The target is a DUF2383 domain-containing protein from Robinsoniella, and the sequence shown may be just one domain of it.

Target: MITNAEQEILYGICKESKTALLDIHTILSKVYDDELALDLNLQAARYSRLEEKAADSLREKGISDTALKLGDRTKRWASLQAGTVFNVSTSHIADMMIQKKEERLTEVKKTVDHNPVVHNMVYELAEEFLGFEEDTIRILKSYL

Starting design, a 64-residue minibinder: DESERRDRAAAEELVRSSGDLGLPPSFRRILERAQAEAERGELTLEEYLAVFRPVLARFRARRR

Backbone model:
């Protein structure tokens, strides 16, 4: 049986991963830089996996998985290949994505701070999410 | 599993062909990062292939 704190953290990770996937999907059509497009596609893959891990944990604890489904990850990632318009600079795209990542980092940190849990799989998944955001902010800064 | 063996062979071919194609060092760096993520269980081999294969096809088309 999961605690309310564990449920809040897992739901937060799932929600923020979904939001990040939508953000990447929205911007990929504007990315001309092949290297940034590849990095963003890889990040989309990571968010989809993080969302799935959170959804699986909720499902194992008795929470319905129907509210969290996003469809076939493999087909979605194949469709995220960049098709871009040249009129948006690489550094502007990177800056926008960094700002969104900082917002997500803040929201998940707040959720974790307000919902203390023991060092279990939920804690480790939260640490994976936070570390991923921090690492990818660093990666995106190389495009500024 | 035959599917996994096929995927592994495809991934190995992608690594070999990236060197032969003369991809920019930044592409190699991204490929290495994705491989490390797959080794840690943060990305499956199937996900890795889905990200990389279309980008290589696009890169080949632009070199012509």
């Amino acid at each position: 049986m999961i605690t309310n704190a564990e449920q809040e953290i897992l739901y937060g990770i799932c929600k923020e991963s979904k939001t990040a996937l939508l953000d990447i999907h929205t911007i990929l059509s504007k990315v001309y830089d092949d290297e940034l497009a590849l990095d963003l596609n890889l990040q989309a893959a990571r968010y989809s996996r993080l969302e799935e891990k959170a959804a699986d944990s909720l499902r194992e604890k008795g929470i319905s998985d129907t509210a969290l489904k996003l469809g076939d990850r493999t087909k979605r990632w194949a469709s995220l290949q960049a098709g871009t318009v040249f009129n948006v600079s690489t550094s502007h795209i990177a800056d926008m994505m960094i700002q969104k990542k900082e917002e997500r980092l803040t929201e998940v940190k707040k959720t974790v701070d307000h919902n203390p849990v023991v060092h279990n799989m939920v804690y480790e998944l939260a640490e994976e999410f936070l570390g991923f955001e921090e690492d990818t902010i660093r990666i995106l800064k190389s495009y500024l | 599993d035959e599917s996994e063996r096929r995927d592994r062979a495809a991934a190995e071919e992608l690594v070999r062909s990236s060197g032969d194609l003369g991809l920019p060092p930044s592409f190699r760096r991204i490929l290495e990062r994705a491989q490390a993520e797959a080794e840690r269980g943060e990305l499956t081999l199937e996900e890795y292939l889905a990200v990389f294969r279309p980008v290589l096809a696009r890169f080949r088309a632009r070199r012509r």

The site lies mainly along one target helix, where Leu38, Leu42 and Ala45 form a nonpolar strip. The target's acidic Asp34, Glu35 and Asp39 lie toward one end, and its basic Arg46 and Arg49 toward the other. The binder covers the strip with its second and third helices and the loop between them, and makes salt bridges at both ends.

All structures and binding effects here are computed rather than measured, so they may be mistaken. Each mutant is made from the best design so far, called the template, and compared with it. Residues belong to the binder unless identified as the target's.

## Mutant 1

What happens when Ile30, in the second helix, changes to Thr?

Result: Predicted binding is about the same. Ile30 rests against the target's Glu35, Leu38 and Asp39, while Thr30 meets target Leu38 and Leu42. Threonine keeps a branched shape and a methyl group, which may be enough to cover the strip. The starting design remains the template.

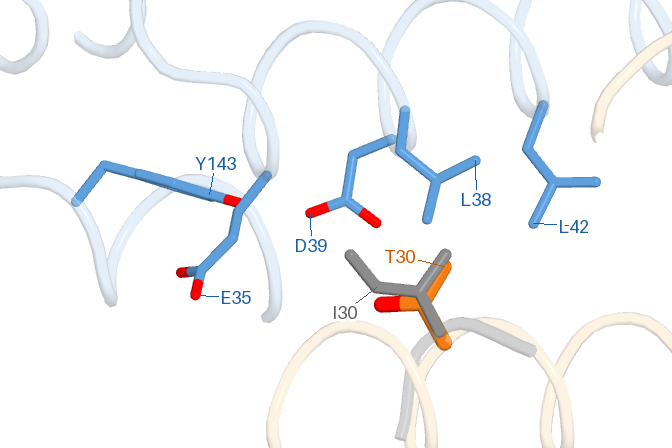
Ile30 to Thr, with the old side chain gray, the new one orange, and target residues including Glu35, Leu38, Asp39 and Leu42 blue. Throughout, dashed lines are the polar contacts of just the one model drawn; a bond that most other predictions lack is treated as absent in the text.

## Mutant 2

How does the binder fare with Arg33 to Val, Leu43 to Met and Val55 to Gln?

Result: The three bring a predicted loss and are dropped. In the template, Arg33 forms a salt bridge with target Asp39, while Leu43 and Val55 cover target Ala45 and Leu38. The mutant cannot be placed reliably on the target. Losing a charge pair and putting an amide on the strip are both plausible causes.

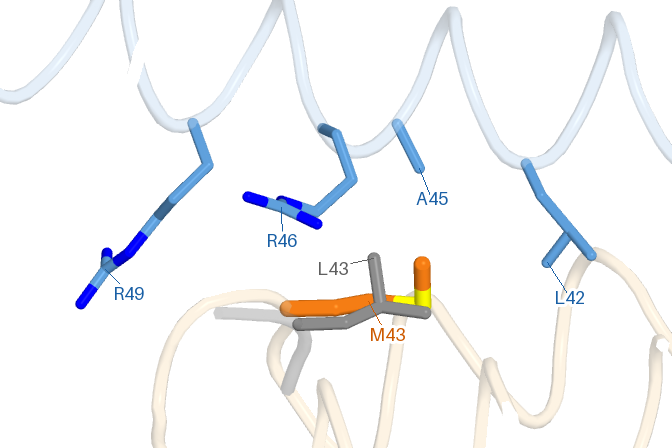
Leu43 to Met, with target Leu42, Ala45, Arg46 and Arg49.

## Mutant 3

What about Pro24 to Thr in a loop, together with Arg33 to Leu?

Result: A loss is predicted, and the template stays. Pro24 only grazes target Glu35, whereas Arg33 reaches target Asp39 and Ile139. Leucine cannot supply the salt bridge, and removing proline may loosen the loop, but the mutant's binding position is too uncertain to confirm either idea.

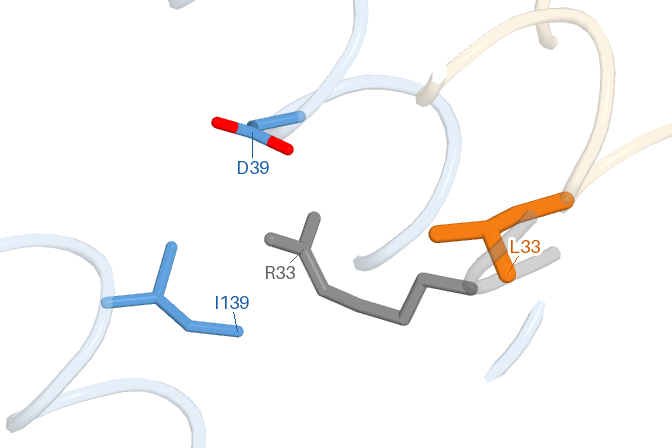
Arg33 to Leu, with target Asp39 and Ile139.

## Mutant 4

What follows from Phe27 to His and Ala34 to Asp, both in the second helix?

Result: The pair gives a predicted loss and is set aside. Phe27 lies against the target's Asp34, Glu35 and Leu38, and Ala34 against its Leu42. No dependable arrangement emerges for the mutant. Both replacements add polarity opposite the leucines, where shedding water is likely to be costly.

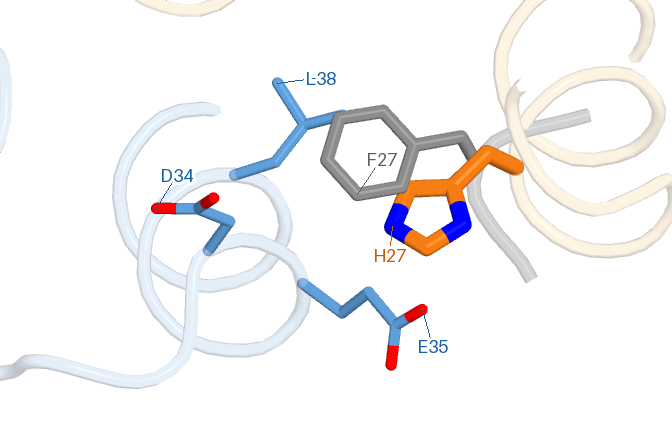
Phe27 to His, laid onto the template's pose, with target Asp34, Glu35 and Leu38.

## Mutant 5

How do Ala34 to Ile and Glu42 to Gln affect the design?

Result: This is a predicted loss, so neither is kept. From the connecting loop, Glu42 forms a salt bridge with target Arg46 that neutral glutamine cannot make. Isoleucine may also crowd target Leu42 where alanine fits. Without a trustworthy model of the new complex, both remain inferences.

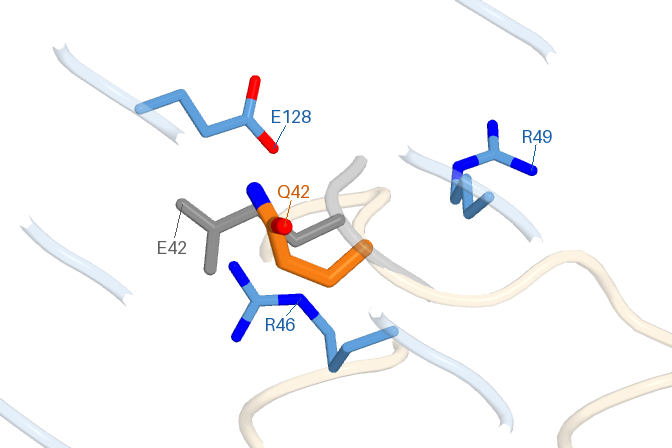
Glu42 to Gln, laid onto the template's pose, with target Arg46, Arg49 and Glu128.

## Mutant 6

What does Glu47 to Gln do in the third helix?

Result: It produces a large predicted gain and becomes the template. Glu47 had a salt bridge with target Arg49, while Gln47 only brushes the target's Ala45, Ser48 and Arg49. Farther along the helix, Arg58 gains a salt bridge with target Asp34. Removing the charge may let the helix settle more favorably, so an existing salt bridge is not always worth keeping.

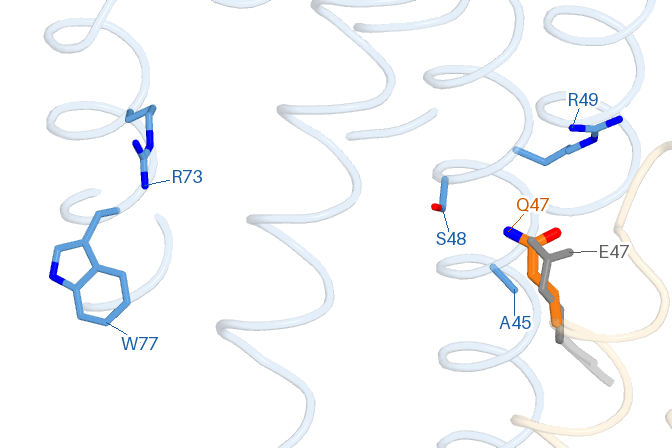
Glu47 to Gln, with target residues including Ala45, Ser48 and Arg49.

## Mutant 7

What happens with Glu42 to Asn alone?

Result: The predicted loss is large, and Glu42 stays. Glutamate holds target Arg46 through a salt bridge and a backbone hydrogen bond. The shorter, neutral asparagine still touches that arginine but makes neither bond. Those bonds apparently outweigh any repulsion between Glu42 and nearby target Glu128.

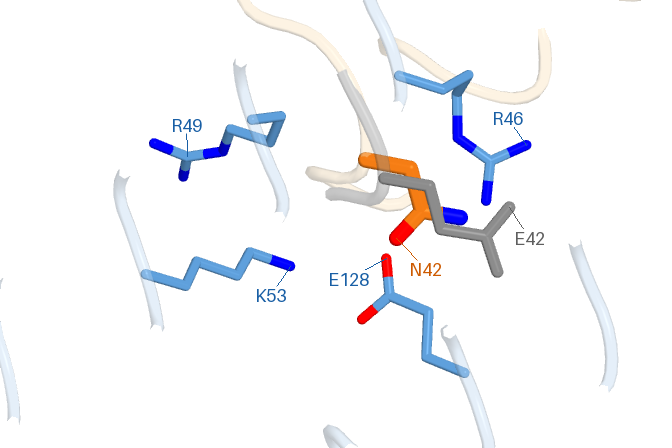
Glu42 to Asn, with target Arg46, Arg49, Lys53 and Glu128.

## Mutant 8

How does the template respond to Ser17 to Glu in the first helix and Pro54 to Val in the third?

Result: A gain is predicted, and both are carried forward. Position 17 has no steady target contact before or after, but Val54 reaches target Asn41, which proline did not. Gln47 adds a hydrogen bond to target Glu52, while Phe27 and Val51 each give up some contact. Valine may improve both packing and helix regularity, although its effect is not isolated.

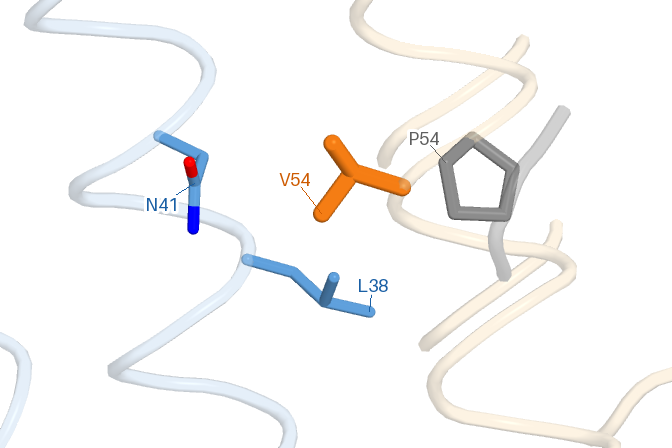
Pro54 to Val, with target Leu38 and Asn41.

## Mutant 9

What comes of combining Arg33 to Phe, Glu42 to Ser and Leu43 to Tyr?

Result: A large predicted loss leaves the template unchanged. There, Arg33 touches target Leu42 and Ile139, Glu42 pairs with target Arg46, and Leu43 fits against target Ala45 and Arg46. The mutant has no reliable placement. Serine cannot keep the charge pair, and the aromatic rings may be hard to accommodate.

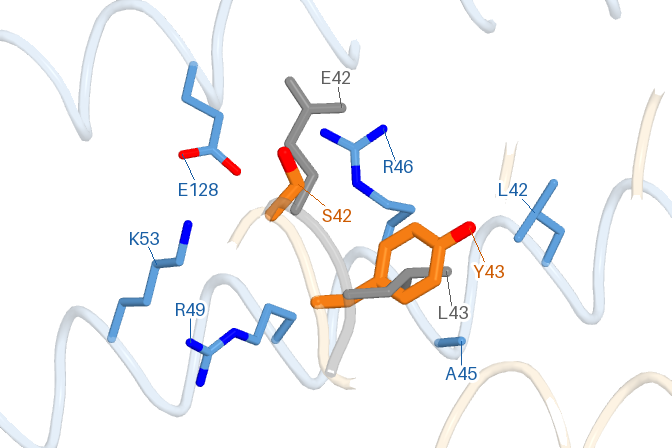
Glu42 to Ser and Leu43 to Tyr, laid onto the template's pose, with target residues including Ala45, Arg46 and Arg49.

## Mutant 10

What is the effect of Phe27 to Gln?

Result: It registers as a predicted loss and is not kept. Phe27 contacts target Asp34 and Leu38, while Gln27 retains only the leucine. A flexible, polar amide probably covers this end of the strip less well than a broad nonpolar ring, which would also fit the earlier mutant containing His27.

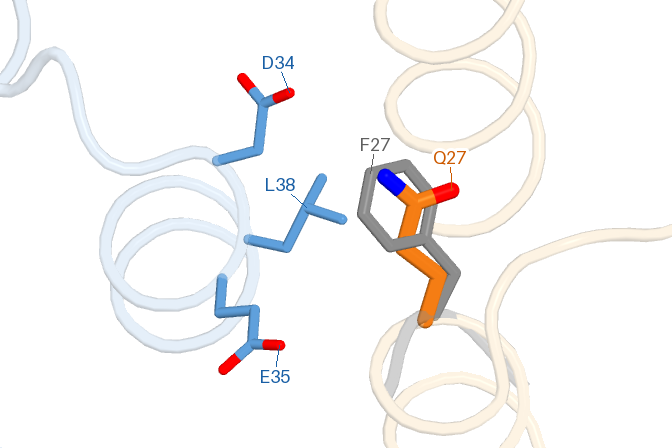
Phe27 to Gln, with target Asp34, Glu35 and Leu38.

## Mutant 11

What if Ile30 to Thr is paired with Glu37 to Asp?

Result: The prediction hardly moves, and the template stays. Thr30 keeps target Leu38 and exchanges target Asp39 for Leu42, while Asp37 preserves the salt bridge with target Arg46. Target Glu35 loses its hydrogen bond from Ser26 but gains a salt bridge with Arg29, changes that may offset each other.

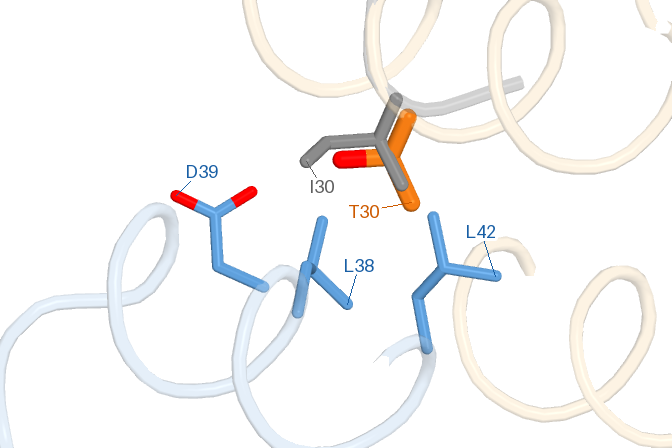
Ile30 to Thr, with target Leu38, Asp39 and Leu42.

## Mutant 12

And what does Glu37 to Asp do by itself?

Result: Neither a gain nor a loss is predicted, so Glu37 remains. Both acids lie against target Arg46 and form a salt bridge with it. From this position on the second helix, the shorter side chain seems to reach far enough.

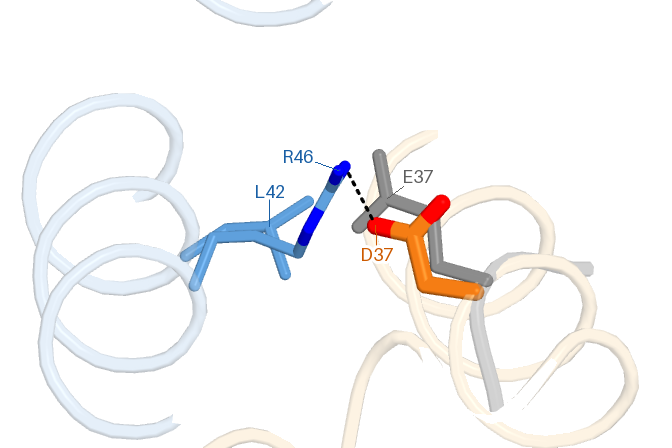
Glu37 to Asp, with target Leu42 and Arg46.

## Mutant 13

How do Leu31 to Ile, Glu37 to Asp and Arg64 to Gln work together?

Result: They yield a predicted gain, and all three enter the template. Asp37 keeps its salt bridge with target Arg46, while positions 31 and 64 have no steady target contact in either form. Ile30 now also meets target Leu42, though Arg40 comes near the like charge of target Arg46. Since Asp37 alone made little difference, the other replacements or the combination probably matter, but the contacts do not settle how.

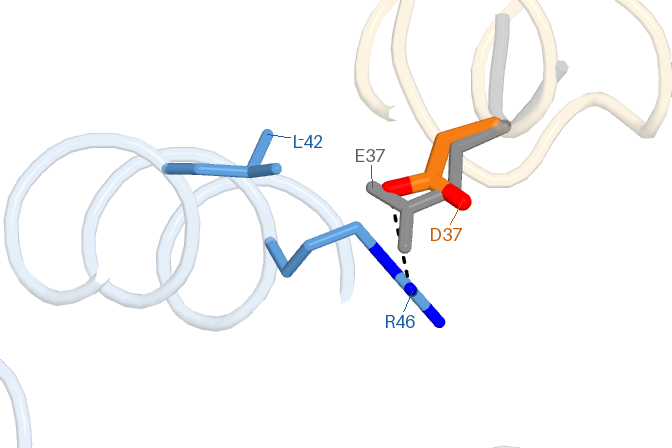
Glu37 to Asp, shown with the target's Leu42 and Arg46.

## Mutant 14

What happens with Arg63 to Gln at the end of the third helix?

Result: Predicted binding holds level, and the replacement is not adopted. Neither side chain contacts the target consistently, so this charge seems to matter little.

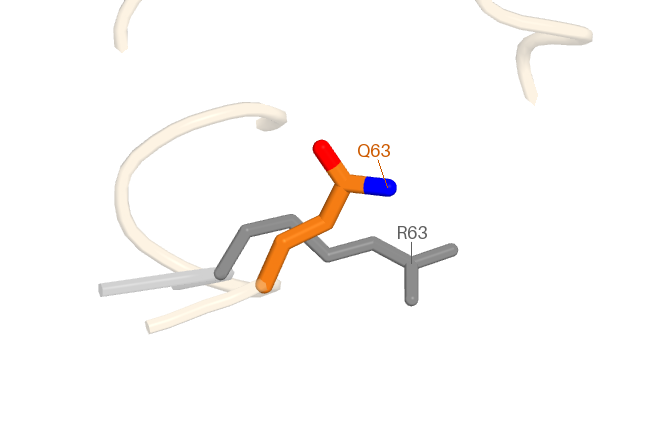
Arg63 to Gln, with no target residue close enough to draw.

## Mutant 15

How does Gly22 to Asp, in the loop before the second helix, fare?

Result: No clear change is predicted, and the template stays. Position 22 makes no lasting target contact either way. Arg33 picks up contact with target Ile139, without evident benefit.

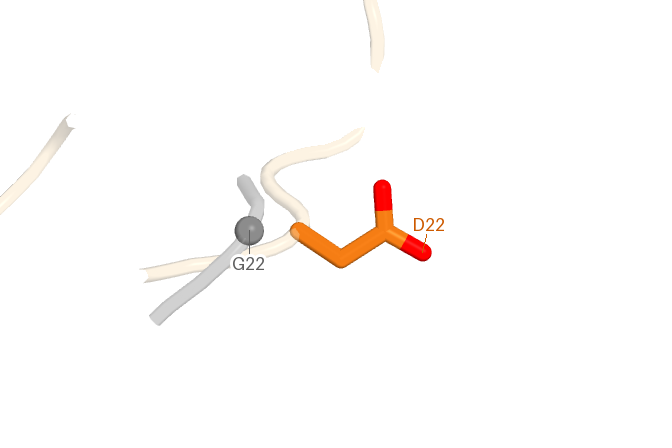
Gly22 to Asp, with no target residue near enough to show.

## Mutant 16

What do Glu42 to Trp, Leu43 to Glu and Val51 to Leu bring?

Result: The mutant suffers a large predicted loss and is discarded. The original residues contact the target's Arg46, Ala45 and Leu42, respectively, and the new contacts cannot be modelled with confidence. Tryptophan removes the acid at position 42, and an acid one place along apparently does not compensate, perhaps because it faces nonpolar surface. Leu51 could also contribute.

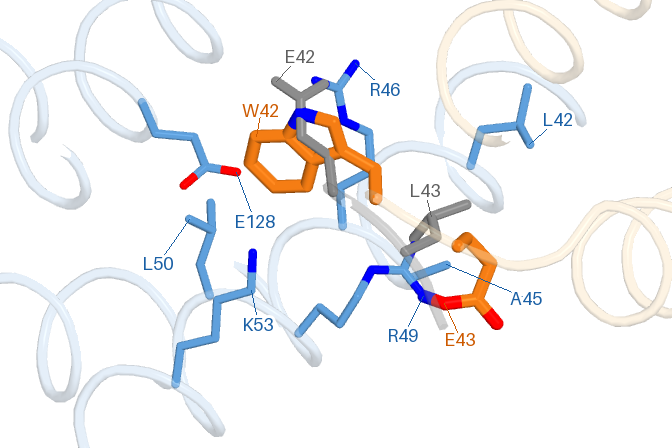
Glu42 to Trp and Leu43 to Glu, with target residues including Leu42, Ala45, Arg46 and Glu128.

## Mutant 17

What follows from Ala50 to Gly in the third helix?

Result: The prediction is essentially unchanged, and Ala50 stays. Neither residue engages the target steadily. Glycine tends to destabilize helices, but no such cost is apparent here.

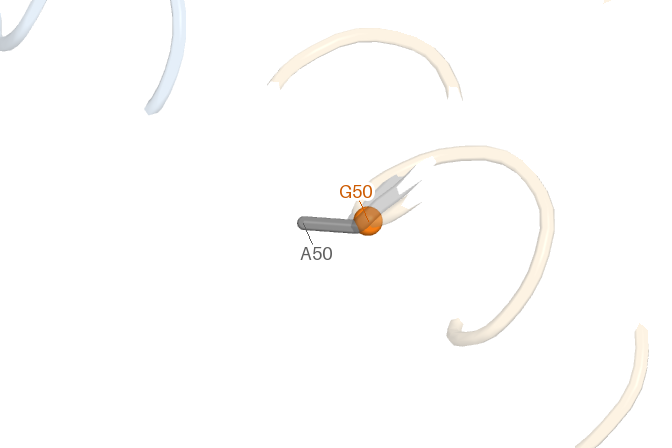
Ala50 to Gly, with no target residue within drawing range.

## Mutant 18

What about Ile30 to Thr alongside Phe52 to Leu?

Result: The mutant roughly ties the template in predicted binding and is not kept. Thr30 retains target Leu38 but loses target Asp39 and Leu42. Phe52, which touched target Leu38 at the start, has no steady target contact in this template, nor does Leu52. Hydrogen bonds gained with target Ser48 and Arg49 may balance the lost contacts.

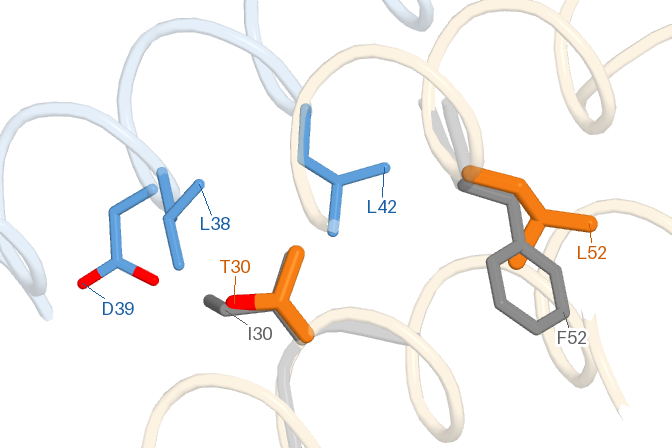
Ile30 to Thr and Phe52 to Leu, with target Leu38, Asp39 and Leu42.

## Mutant 19

How does the design respond to Ala38 to Val, Leu45 to Tyr and Leu49 to Val?

Result: Predicted binding is much as before, and the template stays. None of these helical positions has steady target contact before or after. Arg58 loses its hydrogen bonds to the backbone of target Val31 and Tyr32, which suggests that those bonds are dispensable.

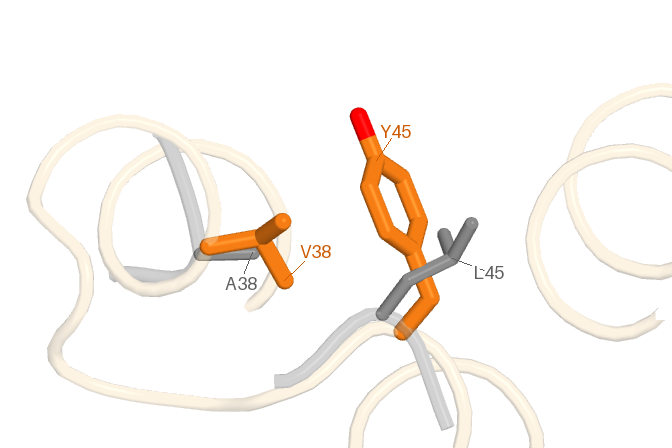
Ala38 to Val and Leu45 to Tyr, with no target residue close enough to draw.

## The design and its target

The best design is mutant 13, a large predicted gain over the start with a confidently modelled interface. It carries Ser17 to Glu, Leu31 to Ile, Glu37 to Asp, Glu47 to Gln, Pro54 to Val and Arg64 to Gln.

Final design: DESERRDRAAAEELVRESGDLGLPPSFRRIIERAQADAERGELTLEQYLAVFRVVLARFRARRQ

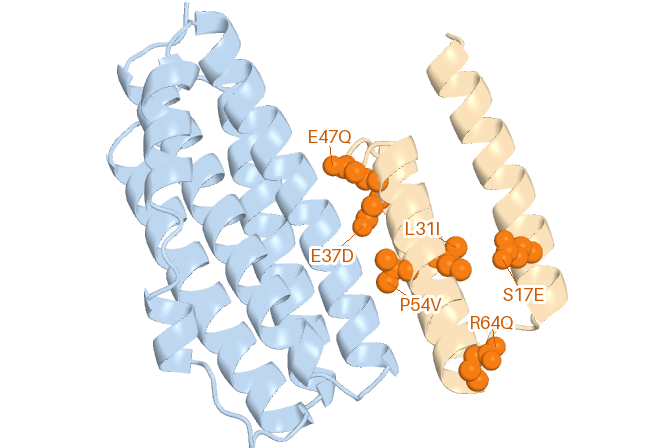
The whole final complex, with the target pale blue, the binder pale orange and the side chains that differ from the start as orange spheres.

The predictions favor nonpolar cover for the target's Leu38, Leu42 and Ala45, supplied by Phe27, Ile30, Leu43, Val51 and Val55. Position 27 prefers phenylalanine to glutamine, while position 30 tolerates threonine. Val54 extends the cover to target Asn41, though it was tested only with another replacement.

Around the strip, they favor matched charges. Arg33 faces target Asp39, Arg58 and Arg62 face target Asp34, and acids at positions 37 and 42 hold target Arg46. Either acid serves at 37, but every mutant lacking Glu42 shows a predicted loss. Position 47 does better with neutral glutamine, which ends up hydrogen bonded to target Glu52.

The clearest things to avoid, on these predictions, are removing Glu42, restoring glutamate at 47 and making position 27 polar. Replacing Arg33, Ala34 or Leu43 also looks risky, although that evidence comes only from combined replacements.